Designing a nanobody against a Thermococcus nucleotidyltransferase domain-containing protein

The target, a nucleotidyltransferase domain-containing protein from an unclassified Thermococcus: MNPRKAAVDEFLQRLKDKFYNRIDGIYLFGSYVRGNYDEESDIDILIVGELTLDGVMDDVFEVLLKYGVLLNVIVELPGQFEKWKESSFHKAIFSEGIRVY

The starting nanobody, numbered sequentially along its chain: QVQLQESGGGLVQAGGSLRLSCATSTHLSSIFKVAWFRQAPGKEREFVAVLNIKYGIADYANSVKNRFTISRDNAKNTVYLQMNSLKPEDTAVYYCAAQTEGILDYEASVFRNWGQGTQVTVSS

Predicted complex (target, then binder):
């Protein structure tokens, strides 16, 4: 079993169950997506939606306990995502990122 | 939690330059992003620039793009705002702000830690 894939899949399912119609998109990025990670590397995730970081931290913690995989979660409101769509940060994410929701 | 102190403000002629400093009480590696905001009299506080510390990526308001540069010195736990080609419209109190959590939004309301501000006055 690939614990990193399992961690991401479970996290995504938890978010779908918890936030159903409030998520506009979820993106993986960083070293995991580039393939240059090690066992201690976290997985970088951007969540665009009507939610807070506090609202997902229990799920991050549960995934860490179950799989030993740290998800580094960043949240952003949809309005801010659209306003800053062409920012350097978003361009960097889009150059390598994978949309997974 | 994170204490912030701005310095480097002052009076400068239009076309001139200033460098603002934002000293942090914690190691920069514990901070997700540091931003500069400014507030002119009678106006709302507006975004100027942000440096995402974790990823080393900077973004700027359109009004200051190509004139201002945000940077850092990790050894000094300090973030800088180099302001070139200053205009009278840049006159404001400049504040630095820090966010330690992974919240990407650039609105002032998401920043939990603020400095006291430093005055920048650009004369024509």
């Amino acid at each position: 079993m690939n614990p990193r894939k399992a961690a991401v899949d479970e996290f995504l399912q938890r978010l779908k169950d918890k936030f159903y119609n409030r998520i506009d998109g979820i993106y993986l990025f960083g070293s995991y997506v580039r393939g240059n990670y090690d066992e201690e590397s976290d997985i970088d995730i951007l969540i665009v939606g009507e939610l807070t970081l506090d609202g997902v931290m229990d799920d991050v913690f549960e995934v860490l306990l179950k799989y030993g995989v740290l998800l580094n979660v960043i949240v952003e409101l949809p309005g801010q995502f659209e306003k800053w769509k062409e920012s350097s940060f978003h361009k960097a994410i889009f150059s390598e990122g994978i949309r997974v929701y | 939690q994170v204490q912030l102190q701005e310095s480097g403000g002052g009076l400068v002629q239009a076309g001139g330059s200033l460098r603002l400093s934002c000293a942090t009480s914690t190691h920069l590696s514990s901070i997700f992003k540091v931003a500069w905001f400014r507030q002119a009299p009678g106006k709302e506080r507006e975004f100027v620039a942000v440096l995402n510390i974790k990823y080393g990526i900077a973004d700027y308001a359109n009004s200051v793009k190509n004139r201002f540069t945000i940077s850092r010195d990790n050894a000094k736990n300090t973030v800088y705002l180099q302001m070139n080609s200053l205009k009278p419209e840049d006159t404001a109190v400049y504040y630095c702000a820090a966010q330690t959590e992974g919240i990407l939004d650039y609105e002032a309301s998401v920043f939990r830690n603020w400095g006291q501000g430093t005055q920048v006055t650009v004369s024509s």

Every structure and binding effect here comes from computation, and none has been measured.

Mutant 1. We begin in CDR3 with Gly102Asn, and predicted affinity rises. Glycine offers only a backbone hydrogen bond to Val75, on a target strand. Asparagine keeps that bond, adds hydrogen bonds to the target's Asn72 and Val73 backbone, and rests against its Leu53 and Ile74. A short amide seems well suited to the polar groups along this strand. This mutant becomes the baseline.

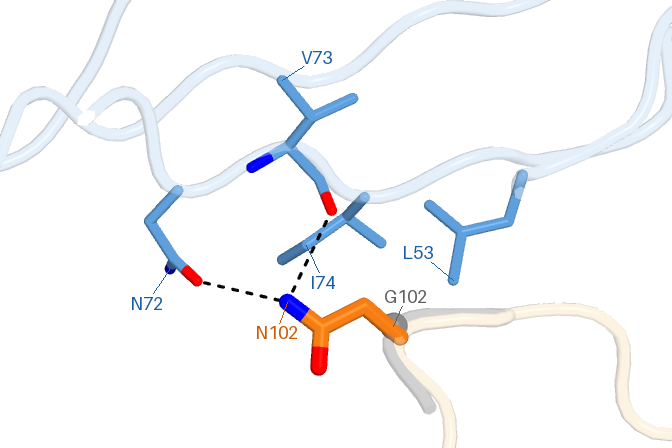
Gly102Asn, with the old side chain in gray, the new in orange, and target residues Leu53, Asn72, Val73 and Ile74 in blue. Only one of the repeated predictions is pictured each time, with dashes for its possible hydrogen bonds; the description keeps to bonds found in a majority of the models.

Mutant 2. Ala58Thr, in CDR2, ranks far lower. The alanine only grazes the target's Ser88, yet with threonine the nanobody has no reliable placement on the target. So slight a contact does not explain the result, although a branched side chain might disturb the local backbone. We keep Ala58.

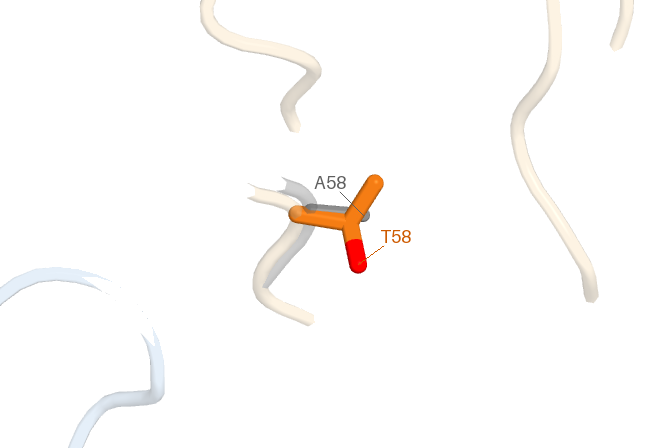
Ala58Thr superimposed on the baseline, with no target residue near enough to draw.

Mutant 3. With Lys54Tyr, also in CDR2, predicted affinity falls sharply. In the baseline, the lysine forms a salt bridge with the target's Asp42 and a hydrogen bond with its Asn72. Tyrosine is bulky and has no positive charge to offer the aspartate, which may be why no convincing complex emerges. Lysine stays.

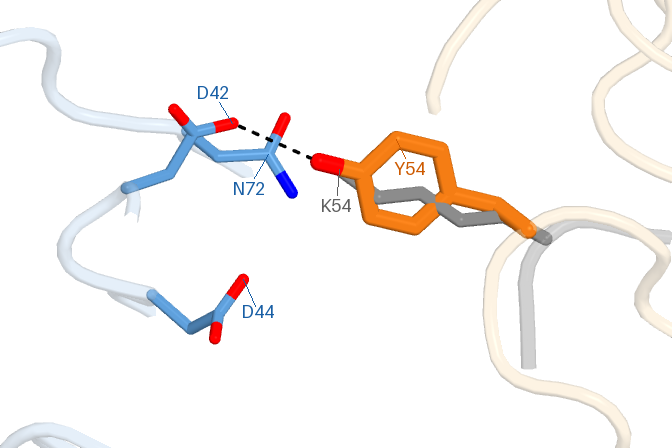
Lys54Tyr with target residues Asp42, Asp44 and Asn72.

Mutant 4. Asn52Arg is computed to be strongly unfavorable. This CDR2 asparagine lies against the target's Phe89, and with arginine the docking becomes uncertain. Perhaps a long, charged side chain is hard to accommodate beside that hydrophobic ring. The baseline is unchanged.

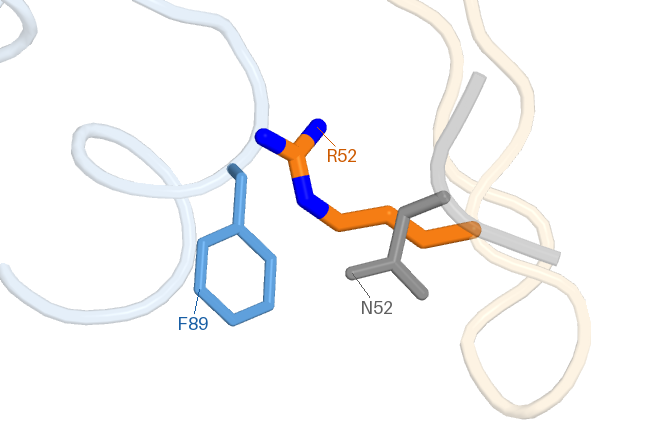
Asn52Arg with the target's Phe89.

Mutant 5. Next comes Tyr55Val, and the modelled interaction gets much weaker. This CDR2 tyrosine does two jobs, fitting against the target's Phe29, Ile74 and Phe89 while hydrogen bonding to its Asp44 and Asn72. Valine is hydrophobic too, but lacks both the reach and the hydroxyl. That plausibly explains why the mutant has no dependable binding mode, and we drop it.

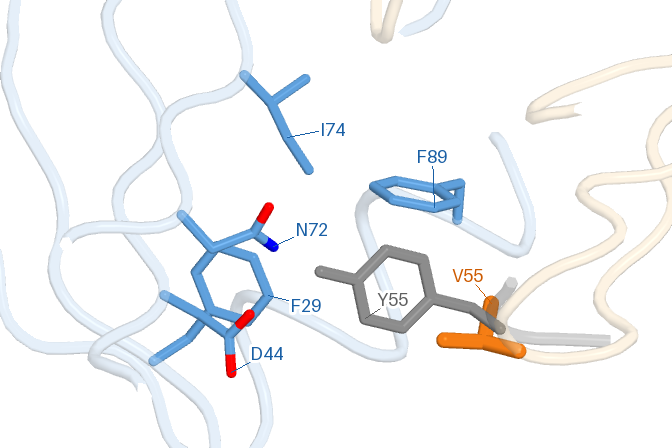
Tyr55Val superimposed on the baseline, with target residues Phe29, Asp44, Asn72, Ile74 and Phe89.

Mutant 6. Two CDR3 edits, Asn102Gly and Glu107Ser, together rank far below the baseline. The first removes the amide that grips the target strand around Asn72. The second removes a glutamate that hydrogen bonds to the target's Gln80 and pairs with its Lys83. With no trustworthy complex to inspect, we cannot divide the loss between them, and neither is kept.

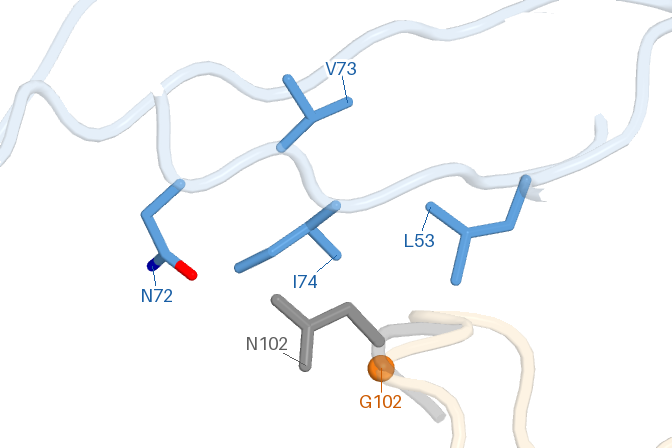
Asn102Gly superimposed on the baseline, with target residues Leu53, Asn72, Val73 and Ile74.

Mutant 7. Combining Lys54Leu in CDR2 with Ile103Gly in CDR3 is expected to reduce affinity greatly. Leucine cannot reproduce the lysine's bonds to the target's Asp42 and Asn72, while glycine gives up the isoleucine's contact with target Val75 and may loosen the loop. The nanobody finds no clear position. Either edit could be responsible, and we discard both.

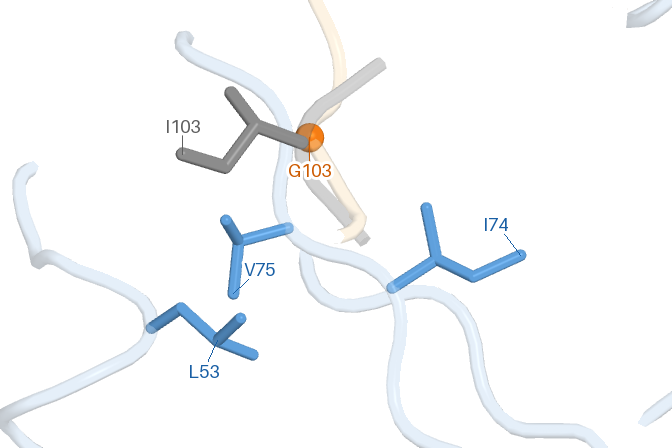
Ile103Gly superimposed on the baseline, with target residues Leu53, Ile74 and Val75.

Mutant 8. We pair Glu101Gln with Asp105Ser in CDR3, and the modelled interaction gets stronger. Each original carboxylate sits near another on the target, Glu101 near its Asp54 and Asp105 near its Glu76. Glutamine keeps the contact with target Leu53, while serine trades a bond to the target's Leu77 backbone for one to its Gln80. The nanobody's Lys54 also exchanges its bond to target Asn72 for a salt bridge with Asp44, and its Leu104 reaches target His90. Less charge repulsion is a likely explanation, though we cannot credit either edit alone. Both enter the baseline.

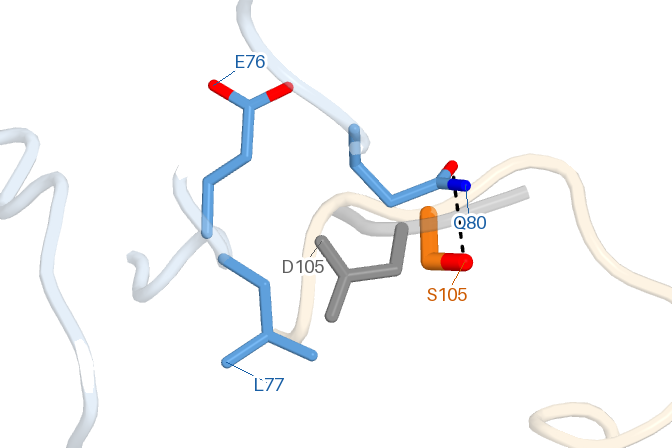
Asp105Ser with target residues Glu76, Leu77 and Gln80.

Mutant 9. For Asn102Ser, predicted affinity falls steeply. Serine still bonds to the target's Val73 backbone and touches Ile74, but loses the contacts with its Leu53, Asn72 and Val75. Elsewhere, the salt bridge from the nanobody's Lys54 to target Asp44 disappears, and a few new contacts apparently fail to compensate. Being small and polar seems insufficient here, so we retain the amide.

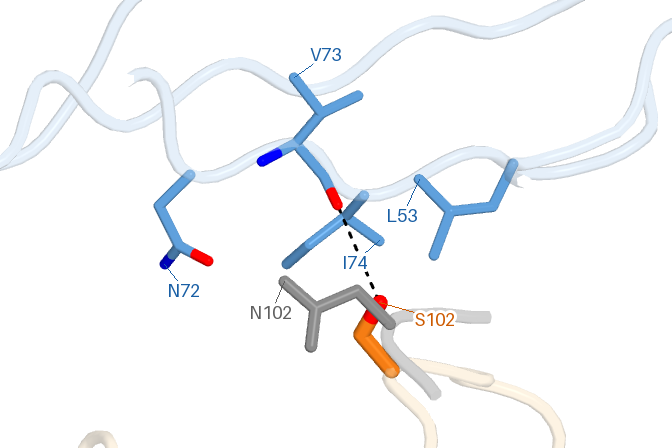
Asn102Ser with target residues Leu53, Asn72, Val73 and Ile74.

Mutant 10. Asp59Asn, in CDR2, ranks much lower. The aspartate nestles against the target's Ser87 and Ser88 and hydrogen bonds to the backbone of its Ser88 and Phe89. Asparagine has almost the same shape, yet gives no credible complex. A charged carboxylate is a stronger acceptor for backbone NH groups, which may be what this site needs. Aspartate stays.

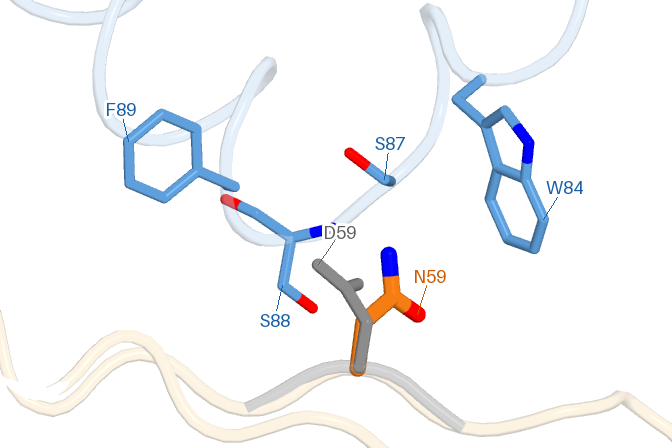
Asp59Asn superimposed on the baseline, with target residues Trp84, Ser87, Ser88 and Phe89.

Mutant 11. We return to CDR2 with Asn52Phe, which is computed to be favorable. Both residues touch the target's Phe89, so no new partner is gained, and the nanobody's Ile103 even eases away from target Val75. Presumably an uncharged aromatic ring matches Phe89 better than either the polar asparagine or the charged arginine. We carry Phe52 into the baseline.

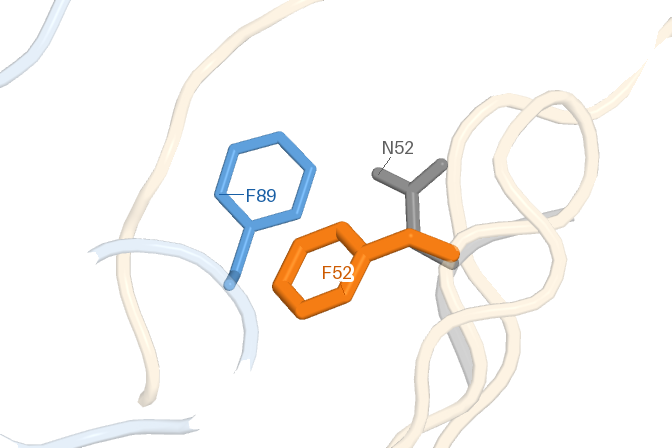
Asn52Phe with the target's Phe89.

Mutant 12. Phe32Leu, in CDR1, is expected to reduce affinity substantially. Phenylalanine sits firmly against the target's Ile74, whereas leucine hardly reaches it. The nanobody's Ile103 regains its contact with target Val75, but that is apparently not enough. We infer that the ring's size and shape matter as well as its hydrophobicity, and keep it.

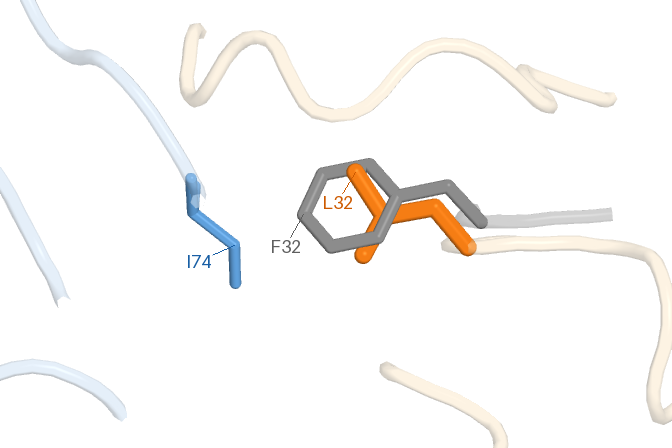
Phe32Leu with the target's Ile74.

Mutant 13. With Phe52Tyr and Tyr55Gly together in CDR2, the modelled interaction gets far weaker. One edit adds a hydroxyl to the ring beside the target's Phe89. The other removes a whole side chain spanning its Phe29, Asp44, Asn72, Ile74 and Phe89. No secure placement remains. The valine mutant makes position 55 the likelier cause, but we cannot judge Tyr52 separately. Neither edit goes forward.

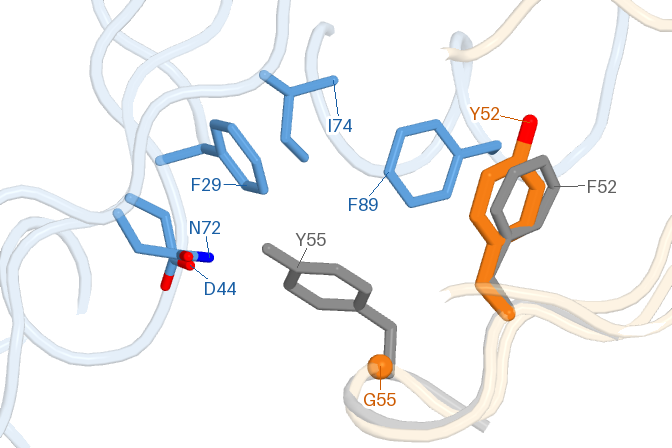
Tyr55Gly and Phe52Tyr superimposed on the baseline, with target residues Phe29, Asp44, Asn72, Ile74 and Phe89.

Mutant 14. Asp59Ser in CDR2 comes with Ile103Thr in CDR3, and predicted affinity falls a long way. Serine merely brushes the target's Ser87, Ser88 and Phe89, where aspartate hydrogen bonds to all three. Position 103 makes only marginal contact before and after, though the nanobody's Ser105 and Tyr106 lose contacts with target Gln80. The missing carboxylate is the natural suspect, but the edits are not separated. The baseline stands.

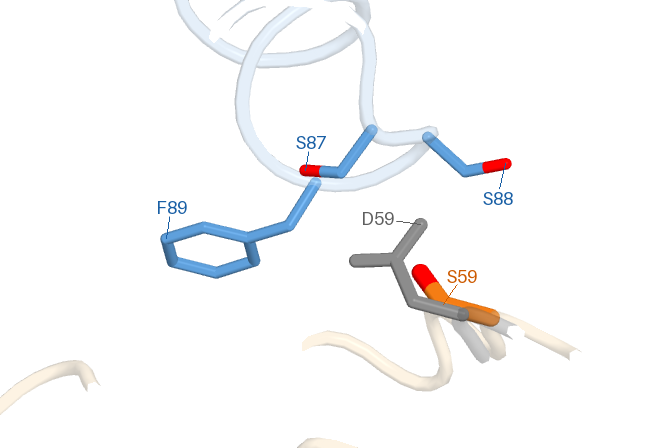
Asp59Ser with target residues Ser87, Ser88 and Phe89.

Mutant 15. Tyr55Asn in CDR2 plus Tyr106Trp in CDR3 ranks lower. Asparagine gives up the tyrosine's network, leaving only a faint contact with the target's Phe89. Tryptophan keeps a backbone bond to target Gln80 and lies against its Trp84, Ser87 and His90, but loses the hydrogen bond to Ser87. The decline is milder than in the other mutants at position 55, although we cannot tell whether tryptophan cushions it. Both tyrosines stay.

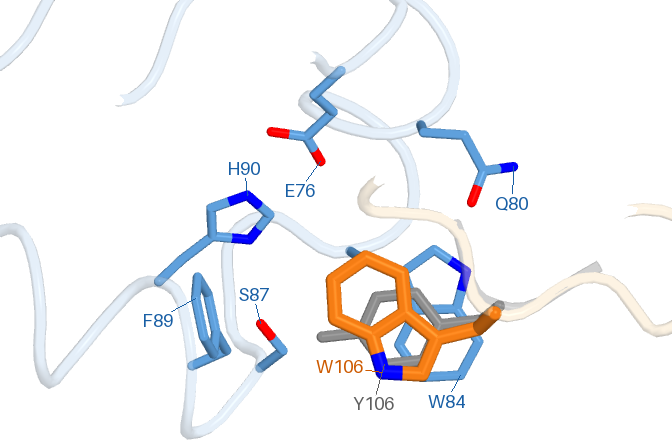
Tyr106Trp with target residues Glu76, Gln80, Trp84, Ser87, Phe89 and His90.

Mutant 16. Ile57Val, in CDR2, leaves predicted affinity about the same. Valine touches the target's Ser88 and Phe89 just as isoleucine does, so the extra carbon seems to contribute little. With no clear gain, we keep isoleucine.

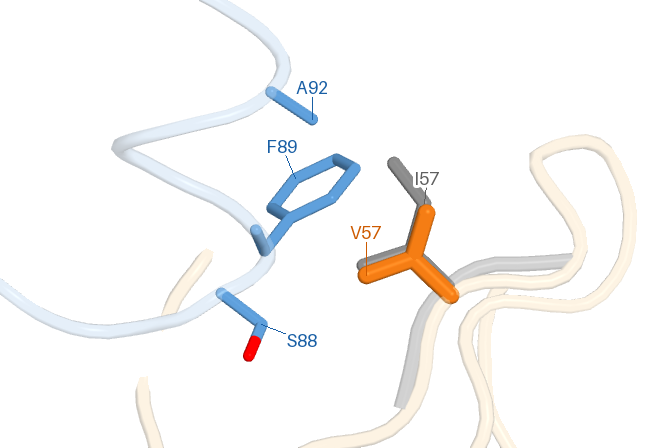
Ile57Val with target residues Ser88, Phe89 and Ala92.

Mutant 17. Asp59Ile is computed to be highly unfavorable. Isoleucine's side chain cannot make the aspartate's hydrogen bonds to the target's Ser87, Ser88 and Phe89. The nanobody docks differently, with the new residue against target Leu64 and Leu70. Alongside the asparagine and serine mutants, this suggests that the carboxylate helps fix the binding orientation. Asp59 remains.

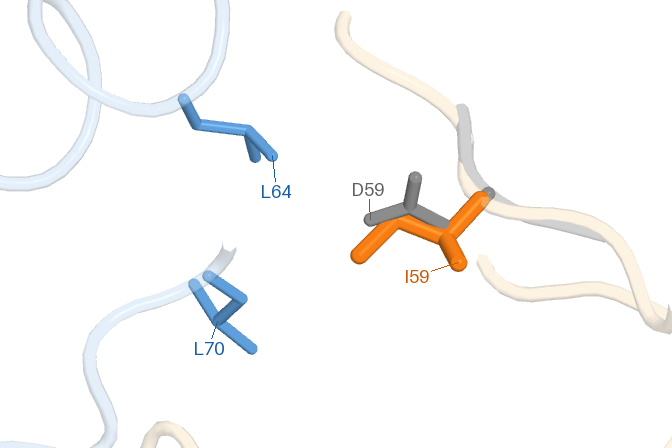
Asp59Ile with target residues Leu64 and Leu70, the baseline nanobody superimposed on the mutant.

Mutant 18. Glu107Asp, in CDR3, ranks about level with the baseline. The shorter acid keeps the hydrogen bond to the target's Gln80 but loses the salt bridge to its Lys83. That bridge therefore seems dispensable, at least while the charge and the other bond remain. We stay with glutamate.

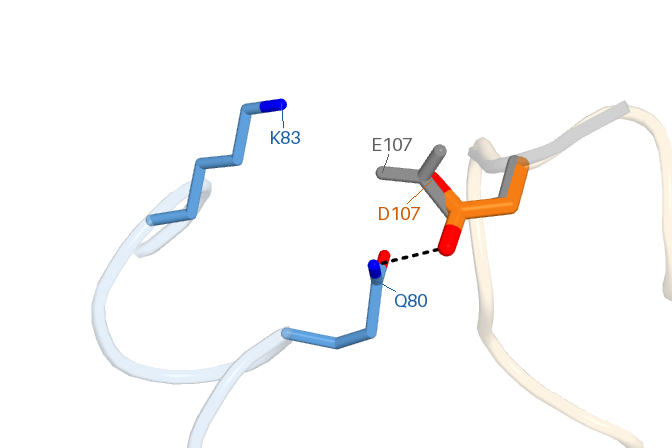
Glu107Asp with target residues Gln80 and Lys83.

The best design overall is mutant 11, which carries Asn52Phe, Glu101Gln, Gly102Asn and Asp105Ser. It ranks far above the starting nanobody, and its interface is predicted with confidence.

Its sequence: QVQLQESGGGLVQAGGSLRLSCATSTHLSSIFKVAWFRQAPGKEREFVAVLFIKYGIADYANSVKNRFTISRDNAKNTVYLQMNSLKPEDTAVYYCAAQTQNILSYEASVFRNWGQGTQVTVSS

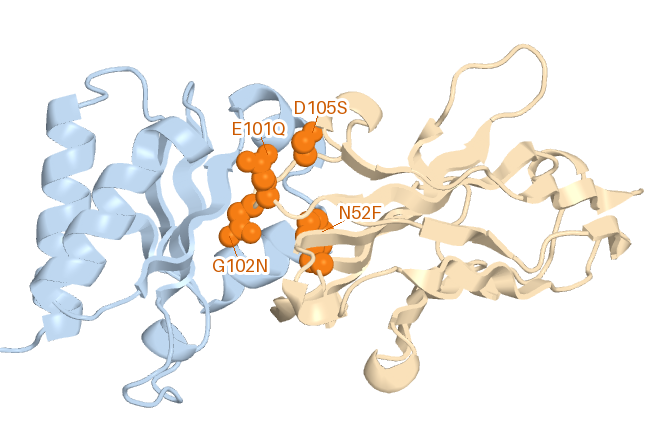
The whole final complex, with the target in pale blue, the nanobody in pale orange, and side chains that differ from the start as orange spheres.

So what does this target want? The predictions favor aromatic side chains around its Phe29, Ile74 and Phe89, supplied by the nanobody's Phe32, Phe52 and Tyr55, the last also bonding to target Asp44 and Asn72. They favor lysine at nanobody position 54, facing the target's Asp42 and Asp44, and aspartate at 59, facing its Ser87 to Phe89. In CDR3, they favor asparagine at 102 along the target strand, and neutral polar residues at 101 and 105, tested only as a pair.

The nanobody's Leu104 also bonds to that strand through its backbone, and its Phe47 and Tyr106 cover target Trp84, although none is tested alone. There is some freedom at nanobody position 57, which accepts isoleucine or valine, and at 107, which accepts either acid.

The predictions argue against shrinking the nanobody's Phe32, Tyr55 or Asn102, removing the charge at 54 or 59, or placing arginine at 52 or threonine at 58. They also suggest keeping acidic side chains away from the target's Asp54 and Glu76.